Q: The target is dTTP/UTP pyrophosphatase: MDKIILASSSPRRRMLLRQIGIPFDIIVGSAEEKMEPSTLPWDLVIELSRQKAEDVARGLGKGYLVIGADTIVVHRNKILGKPKDMDDAYSMISVLQGDMHEVYTGITLIKTSDNIIKSGFEKTEVHMRELSPEIINAYIDTKEPMDKAGSYGIQGIGTLLIDKIHGDYNNVVGLPLKLLAALLGEIDIELFNYITFKSQECE

The starting minibinder is: MTAAEFRVKIGYKYMRGEDVEELKEELRKDPELRKALLKKLEDIVAKYEKSGVGSPQVLEFTKWLIELIKSL

Predicted starting complex, target first:
Amino acid sequence: MDKIILASSSPRRRMLLRQIGIPFDIIVGSAEEKMEPSTLPWDLVIELSRQKAEDVARGLGKGYLVIGADTIVVHRNKILGKPKDMDDAYSMISVLQGDMHEVYTGITLIKTSDNIIKSGFEKTEVHMRELSPEIINAYIDTKEPMDKAGSYGIQGIGTLLIDKIHGDYNNVVGLPLKLLAALLGEIDIELFNYITFKSQECE
Amino acid sequence: MTAAEFRVKIGYKYMRGEDVEELKEELRKDPELRKALLKKLEDIVAKYEKSGVGSPQVLEFTKWLIELIKSL
């Protein structure tokens, strides 16, 4: 069976993949993330996920399955990245609060033995609660926003900001596991065949 | 507006299940936009069929838009 490589430095993606008990290694490429302001969000996350997977796959021989992923937040047709600083985080949460936004994640799989490439994306609607300036500042003081698109995380403390979602929770976290399973199925890979249960450890 | 800008506008409506009748009228009124857009969309389909690079979801949207243009 092919060795699974997660081409991501995201602790959240590592944790999500680990929670289903499949063995994998992490290899992160040198590709720079690029934001294209006039591009459809699904084109963007597919392309960026592909760049991450291809950069890692180029350094590998046969027998690998490389997973690339990219996640963006879209509010009123504008893509929101990570905040530059705490003032930027405040500005982002201020426009998101009391409103709906969308989270898009793209996944690209590369099977290095035969160079098969499969990609897909997932969209999830997220409704943020109305928030007072005091609550926004309190959340920012946790530092949780600083490494996240849209300046919030639905896991951890940021779960308190969210009213509801329509879609895949794991997509909002950063890795839609059902999409991953569907894409693997397109190349005749069943994730249940890879699941190994060890005591309290996953690779 | 350009074919790229049009594709962005109609793509958001498609993904959200929103009404596209106003955008269809813009296509009816602008043969050069239809021609440019159709070429862009056919290039996307050809790339996918030749190499498999892309996404079935993007292909579905692309084919939907091709059929929309042809129905005009």
């Amino acid at each position: 069976m092919d060795k699974i490589i997660l081409a991501s430095s995201s602790p959240r993606r590592r944790m999500l993949l680990r929670q289903i008990g499949i063995p994998f290694d992490i290899i992160v490429g040198s590709a720079e993330e690029k934001m294209e302001p006039s591009t459809l969000p699904w084109d963007l996350v597919i392309e960026l996920s592909r760049q991450k997977a291809e950069d890692v796959a180029r350094g590998l021989g046969k027998g690998y399955l490389v997973i690339g992923a990219d996640t963006i937040v879209v509010h009123r047709n504008k893509i929101l990245g990570k905040p530059k600083d705490m003032d930027d985080a405040y500005s982002m949460i201020s426009v998101l609060q009391g409103d709906m936004h969308e989270v898009y994640t793209g996944i690209t799989l590369i099977k290095t033995s035969d160079n098969i490439i499969k990609s897909g994306f997932e969209k999830t609607e997220v409704h943020m609660r109305e928030l007072s300036p005091e609550i926004i500042n309190a959340y920012i003081d946790t530092k949780e926003p600083m490494d996240k698109a849209g300046s919030y995380g639905i896991q951890g403390i940021g779960t308190l900001l969210i009213d509801k979602i329509h879609g895949d929770y794991n997509n909002v976290v950063g890795l839609p596991l059902k999409l991953l399973a569907a894409l693997l199925g397109e190349i005749d890979i069943e994730l249940f065949n890879y699941i190994t249960f060890k005591s309290q450890e996953c690779e | 507006m350009t074919a790229a800008e049009f594709r962005v506008k109609i793509g958001y409506k498609y993904m959200r299940g929103e009404d596209v009748e106003e955008l269809k009228e813009e296509l009816r009124k602008d043969p050069e936009l239809r021609k440019a857009l159709l070429k862009k969309l056919e290039d996307i389909v050809a790339k996918y069929e030749k190499s498999g690079v892309g996404s079935p979801q993007v292909l579905e949207f692309t084919k939907w838009l091709i059929e929309l243009i042809k129905s005009l």

A: All structures here, and all judgements of whether binding rises, falls or holds, are computed rather than measured.

Q: The binder's R7, in helix 1, rests against target L40 and forms a salt bridge with D43. Would you expect R7M to destabilise the complex?

A: Yes, it is likely destabilised. Methionine only grazes L40 and has no charge to pair with D43, which probably explains the loss.

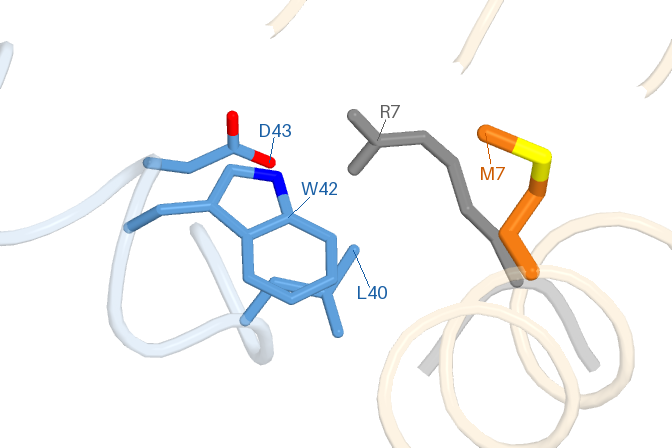
R7M, with the old side chain gray, the new one orange, and target L40, W42 and D43 blue. Here and below, any dashes link polar atoms that lie close in one sampled model; only those that persist from model to model count as bonds in the text.

Q: The binder's T62, in helix 4, has no lasting target contact. Does T62L undermine what the baseline does well?

A: Yes, predicted binding falls sharply. Leucine makes no lasting contact either, and binder R7 loses its packing against target L40. The larger side chain may disturb the binder's own fold.

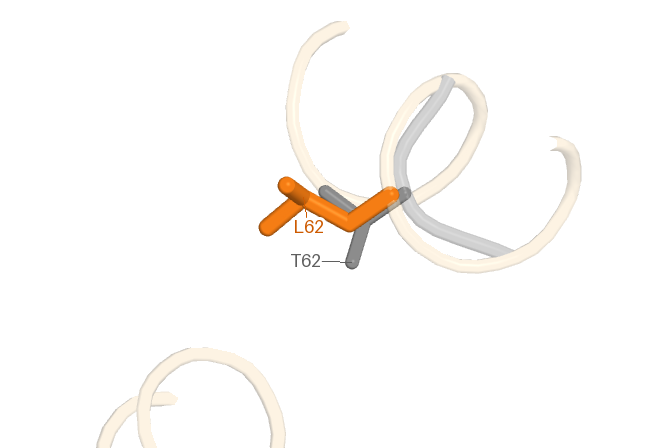
T62L, with no target residue near enough to draw.

Q: In helix 1, M15 lies against target W42, F121 and K123, with a backbone hydrogen bond to K123. Is M15I predicted to make a weaker binder?

A: Not weaker; stronger, in fact, in the predictions, so it becomes the baseline. Isoleucine keeps those contacts, while binder F61 replaces Y12 against target L40. Its branched shape may fit this patch more snugly.

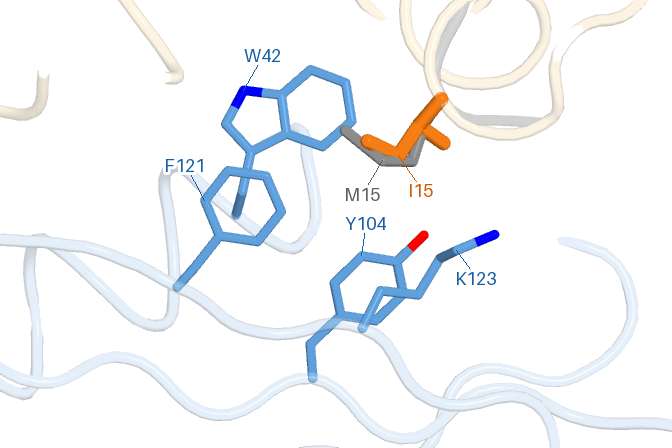
M15I beside target W42, Y104, F121 and K123.

Q: Neighbouring R16 hydrogen-bonds to target N77 and forms a salt bridge with E102. Would you expect R16Y to destabilise the complex?

A: Yes, that is likely. Tyrosine touches and hydrogen-bonds to E102, but the salt bridge and its predecessor's N77 bond go. Binder I15 also loses its target F121 contact and K123 bond. Together these losses seem to outweigh new contacts from binder Y12 and Y14.

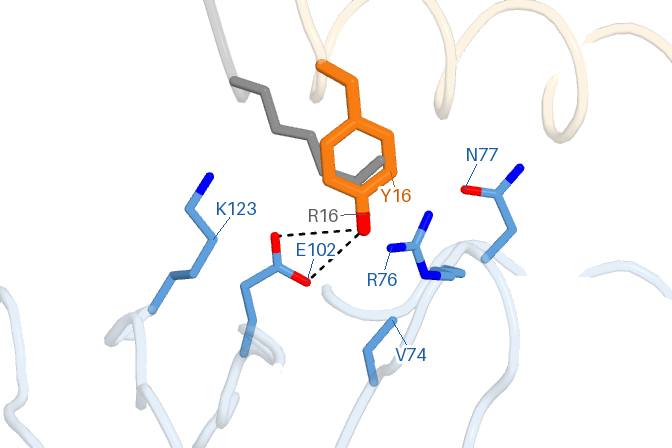
R16Y near target V74, N77 and E102.

Q: Does R7W, replacing the arginine that meets target L40 and D43, undermine the baseline?

A: Yes, it is predicted to. Tryptophan still lies against L40 and hydrogen-bonds to D43, but a neutral bond probably cannot replace the charge pair. Contacts also shift elsewhere, with binder F61 leaving L40.

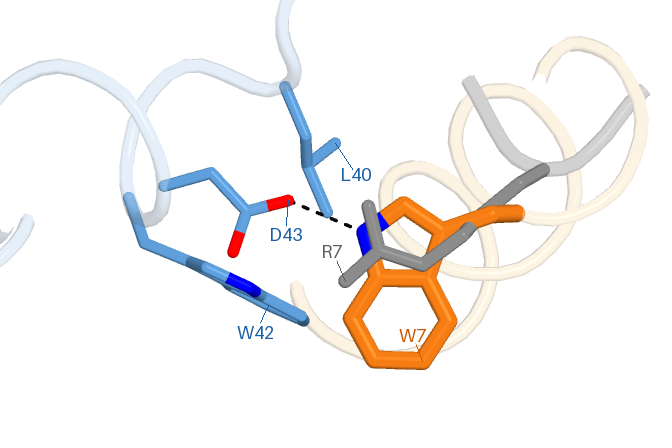
R7W beside target L40, W42 and D43.

Q: V8, in helix 1, sits against the target loop at S38, T39 and L40. Does V8E weaken predicted binding?

A: No, it is computed to be about equivalent, and the baseline keeps valine. Glutamate contacts only S38, while binder Y12 regains target L40, perhaps compensating.

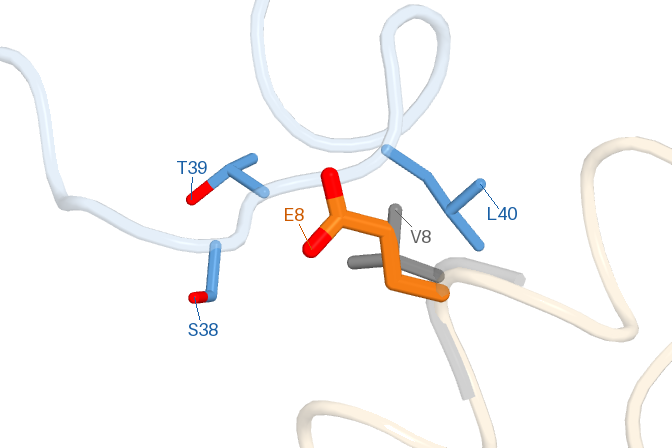
V8E beside target S38, T39 and L40.

Q: Q57, in helix 4, touches target F121 and hydrogen-bonds to its backbone. Would you expect Q57Y to destabilise the complex?

A: Yes, likely severely. No reliable binding arrangement emerges, so the new contacts are unknown. Tyrosine may be too bulky to reproduce glutamine's bond to the strand.

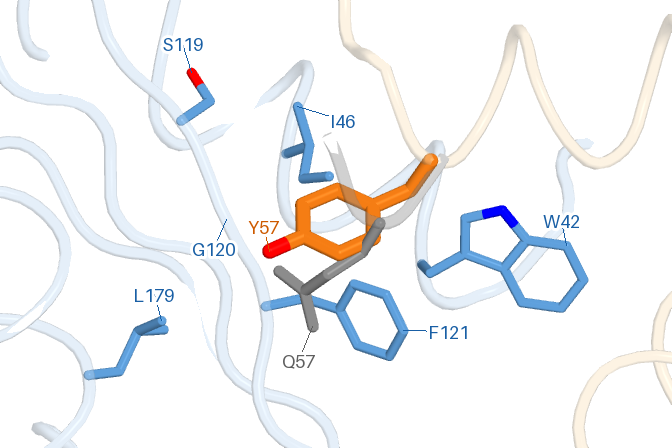
Q57Y with target residues including W42, F121 and L179.

Q: The binder's loop residue S55 lightly brushes target I46, S119 and G120. Does S55N undermine the baseline?

A: Yes, by a large predicted margin. Asparagine settles against I46, but the backbone hydrogen bond between binder G54 and target S119 disappears. The extra bulk may lift the loop off the strand.

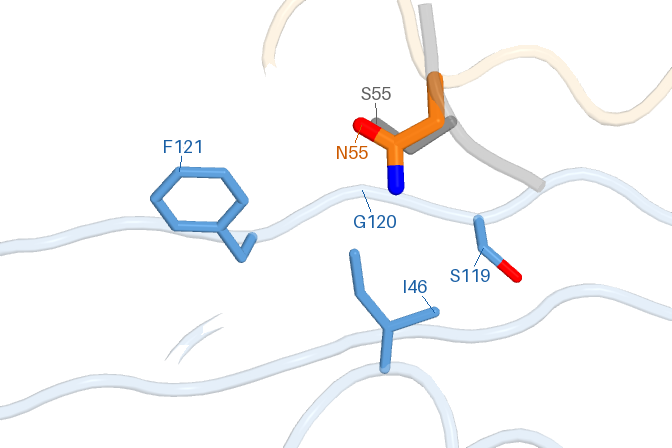
S55N beside target I46, S119, G120 and F121.

Q: L59, in helix 4, makes no consistent target contact. Is the L59S variant expected to bind more weakly?

A: No, predicted binding is about equal, and leucine stays. Serine does not engage the target either, which may explain the tolerance, although binder I15 loses its bond to target K123.

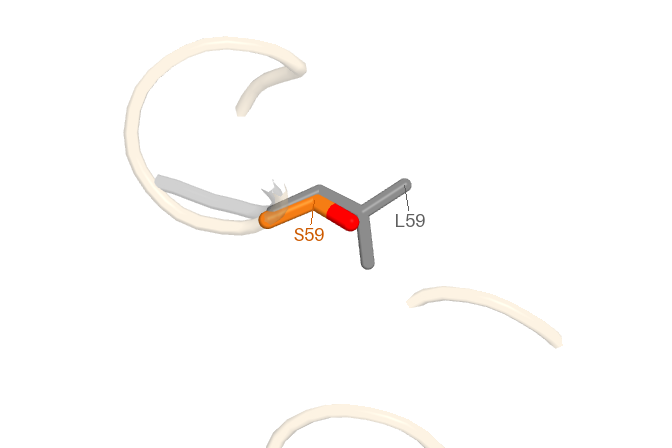
L59S, with no target residue within drawing range.

Q: V58, in the same helix, just reaches target W42, D43 and I46. Would you expect V58L to destabilise the complex?

A: Yes, it is likely much less stable. Leucine only skims W42 and D43, and binder I15 loses its bond to target K123. L59S tolerates that same loss, so the contacts do not explain this drop.

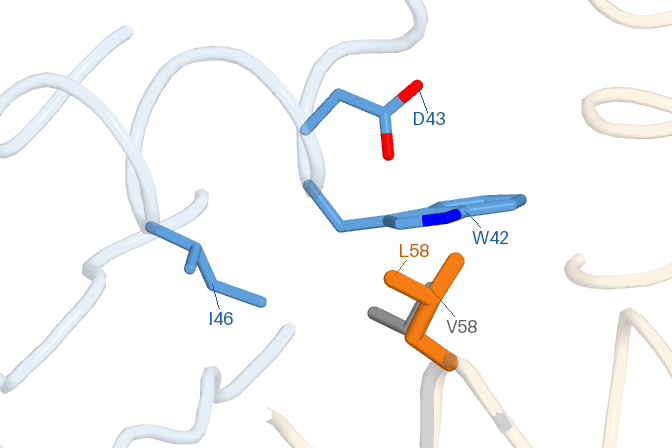
V58L beside target W42, D43 and I46.

Q: P56, also in helix 4, has only glancing contact with target S119 and E186. Does P56K undermine the baseline?

A: No, it is predicted to build on it, and is carried forward with M15I. Lysine lies against E186, and binder G52 gains a backbone hydrogen bond to target K118. Charge attraction and a less constrained backbone may both help.

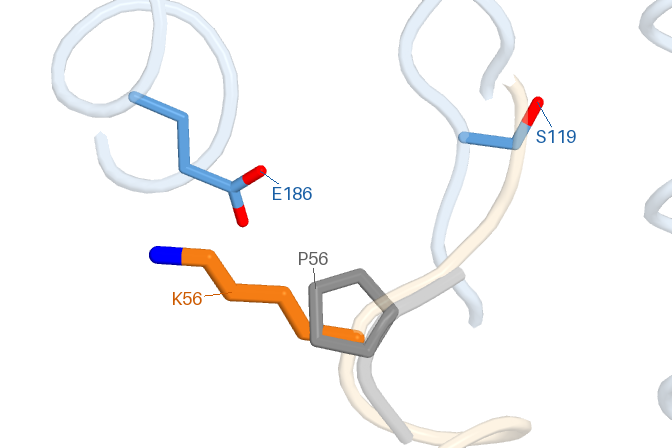
P56K beside target S119 and E186.

Q: The binder's loop residue V53 leans on target I117. Does V53Y make a weaker binder in the predictions?

A: Not weaker, just about equivalent as modelled, so valine stays. Tyrosine instead meets target E47 and R50, hydrogen-bonding to E47. That may offset the loop's lost backbone bonds to target K118 and S119.

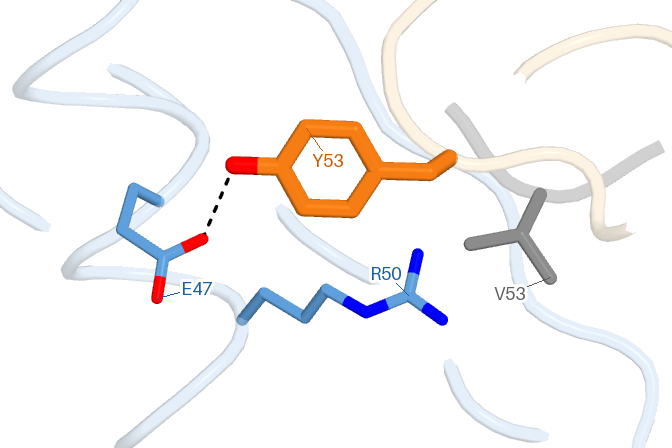
V53Y near target E47 and R50, with the old binder laid onto the new pose.

Q: Would you expect Q57F, replacing the glutamine bonded to the backbone of target F121, to destabilise the complex?

A: Yes, likely by a lot. Phenylalanine touches target W42 and F121 but cannot make that bond. The binder loop's bonds to target K118 and S119 also go, as does binder K56's contact with target E186. Both aromatic variants suggest that this site needs a slim, polar side chain.

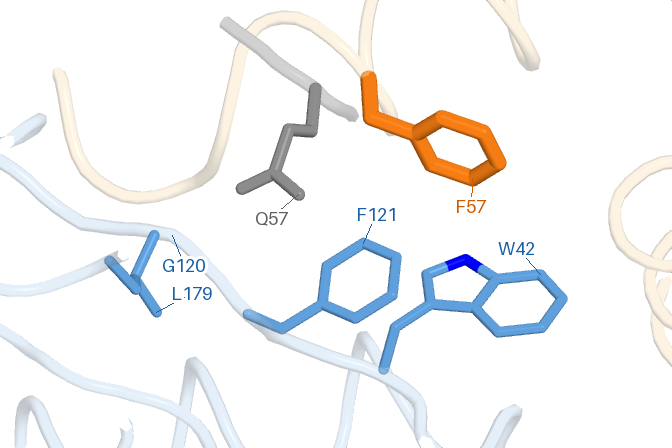
Q57F beside target W42, G120, F121 and L179.

Q: F61, in helix 4, nestles against target L40 and W42. Does F61L undermine the baseline?

A: Yes, the predicted loss is large. Leucine keeps W42 but not L40, and probably lacks the ring's broad surface for covering this hydrophobic patch.

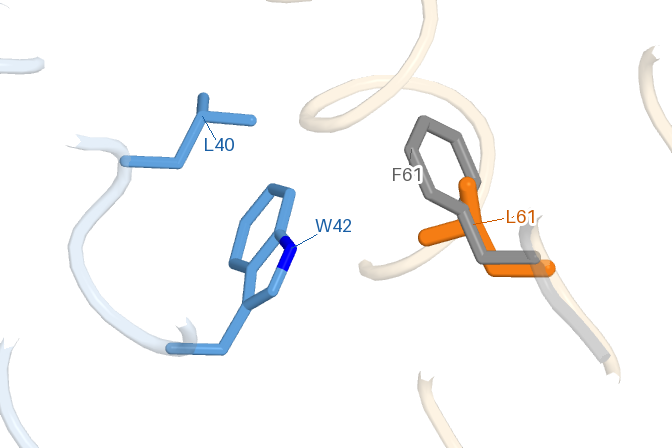
F61L beside target L40 and W42.

Q: Is F61E, replacing that same ring against target L40 and W42, expected to weaken binding?

A: Yes, it is predicted to be far weaker, with no trustworthy pose to read contacts from. Burying a charge against hydrophobic side chains is probably costly.

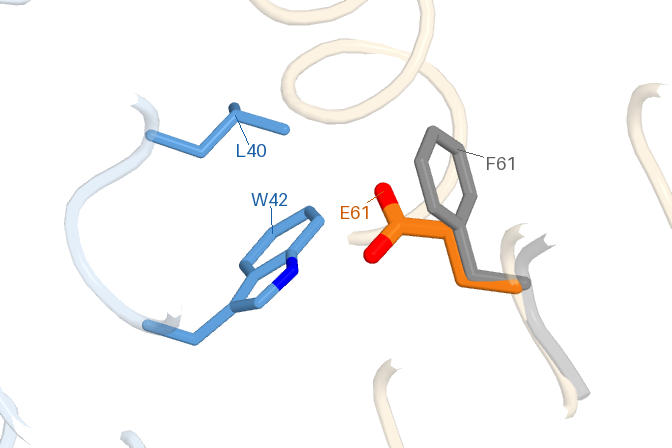
F61E near target L40 and W42, with the variant laid onto the earlier design's pose.

Q: The binder's K56 now rests against target E186. Would you expect K56R to destabilise the complex?

A: No, stability likely stays about the same, and lysine is retained. Arginine keeps the contact and adds a salt bridge with E186 for no clear gain, suggesting that either long, positive side chain serves.

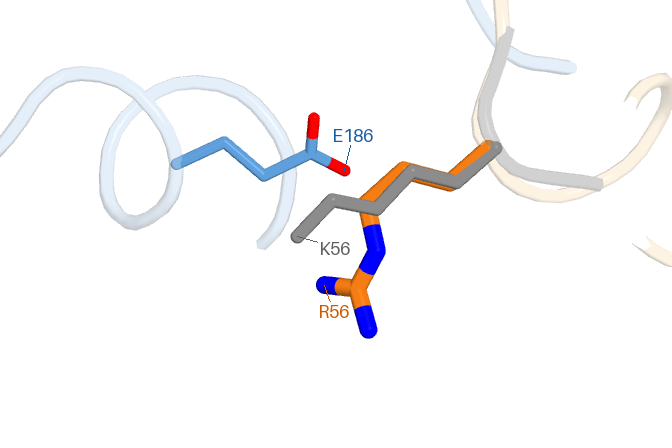
K56R beside target E186.

Q: Does R16L, replacing the arginine bonded to target N77 and E102, undermine the baseline?

A: Yes, predicted binding drops. Leucine touches E102 but makes neither polar interaction, although binder Y12 gains a bond to the backbone of target N77. As with R16Y, the missing charge is a plausible cause.

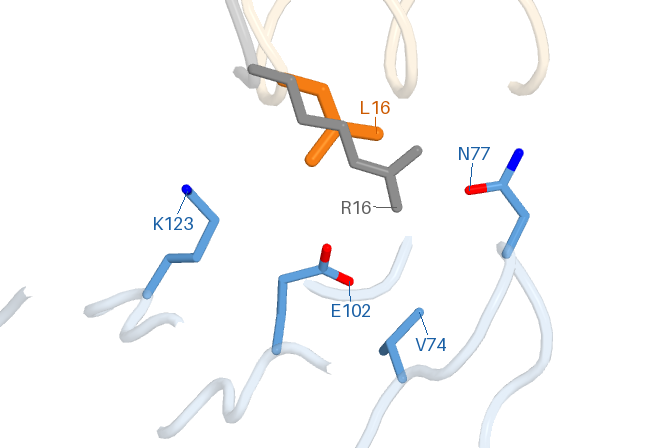
R16L beside target V74, N77, E102 and K123.

Q: Binder R7 still contacts target L40 and pairs with D43. With P56K present, does R7W weaken predicted binding?

A: Yes, it is again computed to be weaker. Tryptophan touches L40 and hydrogen-bonds to D43, while binder V8 loses target T39 and binder F61 loses L40. Gains elsewhere apparently cannot make up for these contacts and the salt bridge.

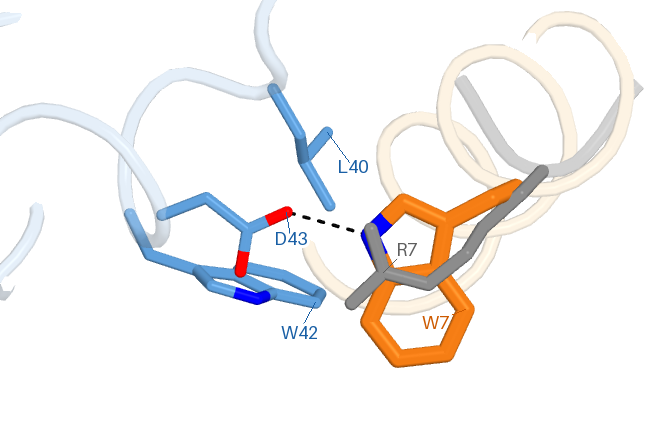
R7W on the M15I+P56K baseline, beside target L40, W42 and D43.

Q: Which design comes out best overall?

A: M15I+P56K, predicted to bind far better than the starting design: MTAAEFRVKIGYKYIRGEDVEELKEELRKDPELRKALLKKLEDIVAKYEKSGVGSKQVLEFTKWLIELIKSL

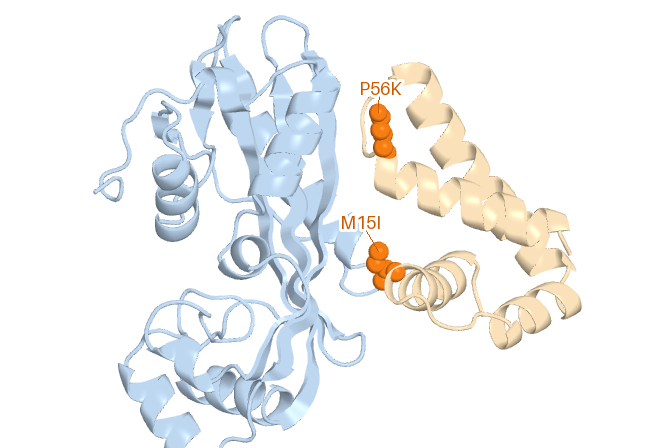
The final complex, with the target pale blue, the binder pale orange and the M15I+P56K side chains as orange spheres.

Q: What does this target want from a binder?

A: The predictions favor hydrophobic cover over target L40, W42 and F121, supplied by isoleucine at binder position 15 and phenylalanine at 61. Around that patch they favor positive side chains facing target acids: arginine at 7 for D43, arginine at 16 for E102, and lysine or arginine at 56 for E186. Along the target strand from K118 to F121, they favor glutamine at 57 bonding to the backbone, and a small serine at 55 that seems to let the binder loop lie close.

Binder positions 8, 53 and 59 tolerate the substitutions tried, without predicted gain. The changes to avoid are neutral residues at 7 or 16, aromatic rings at 57, a smaller or charged residue at 61, and extra bulk at 55, 58 or 62, even though these last positions have little or no contact with the target.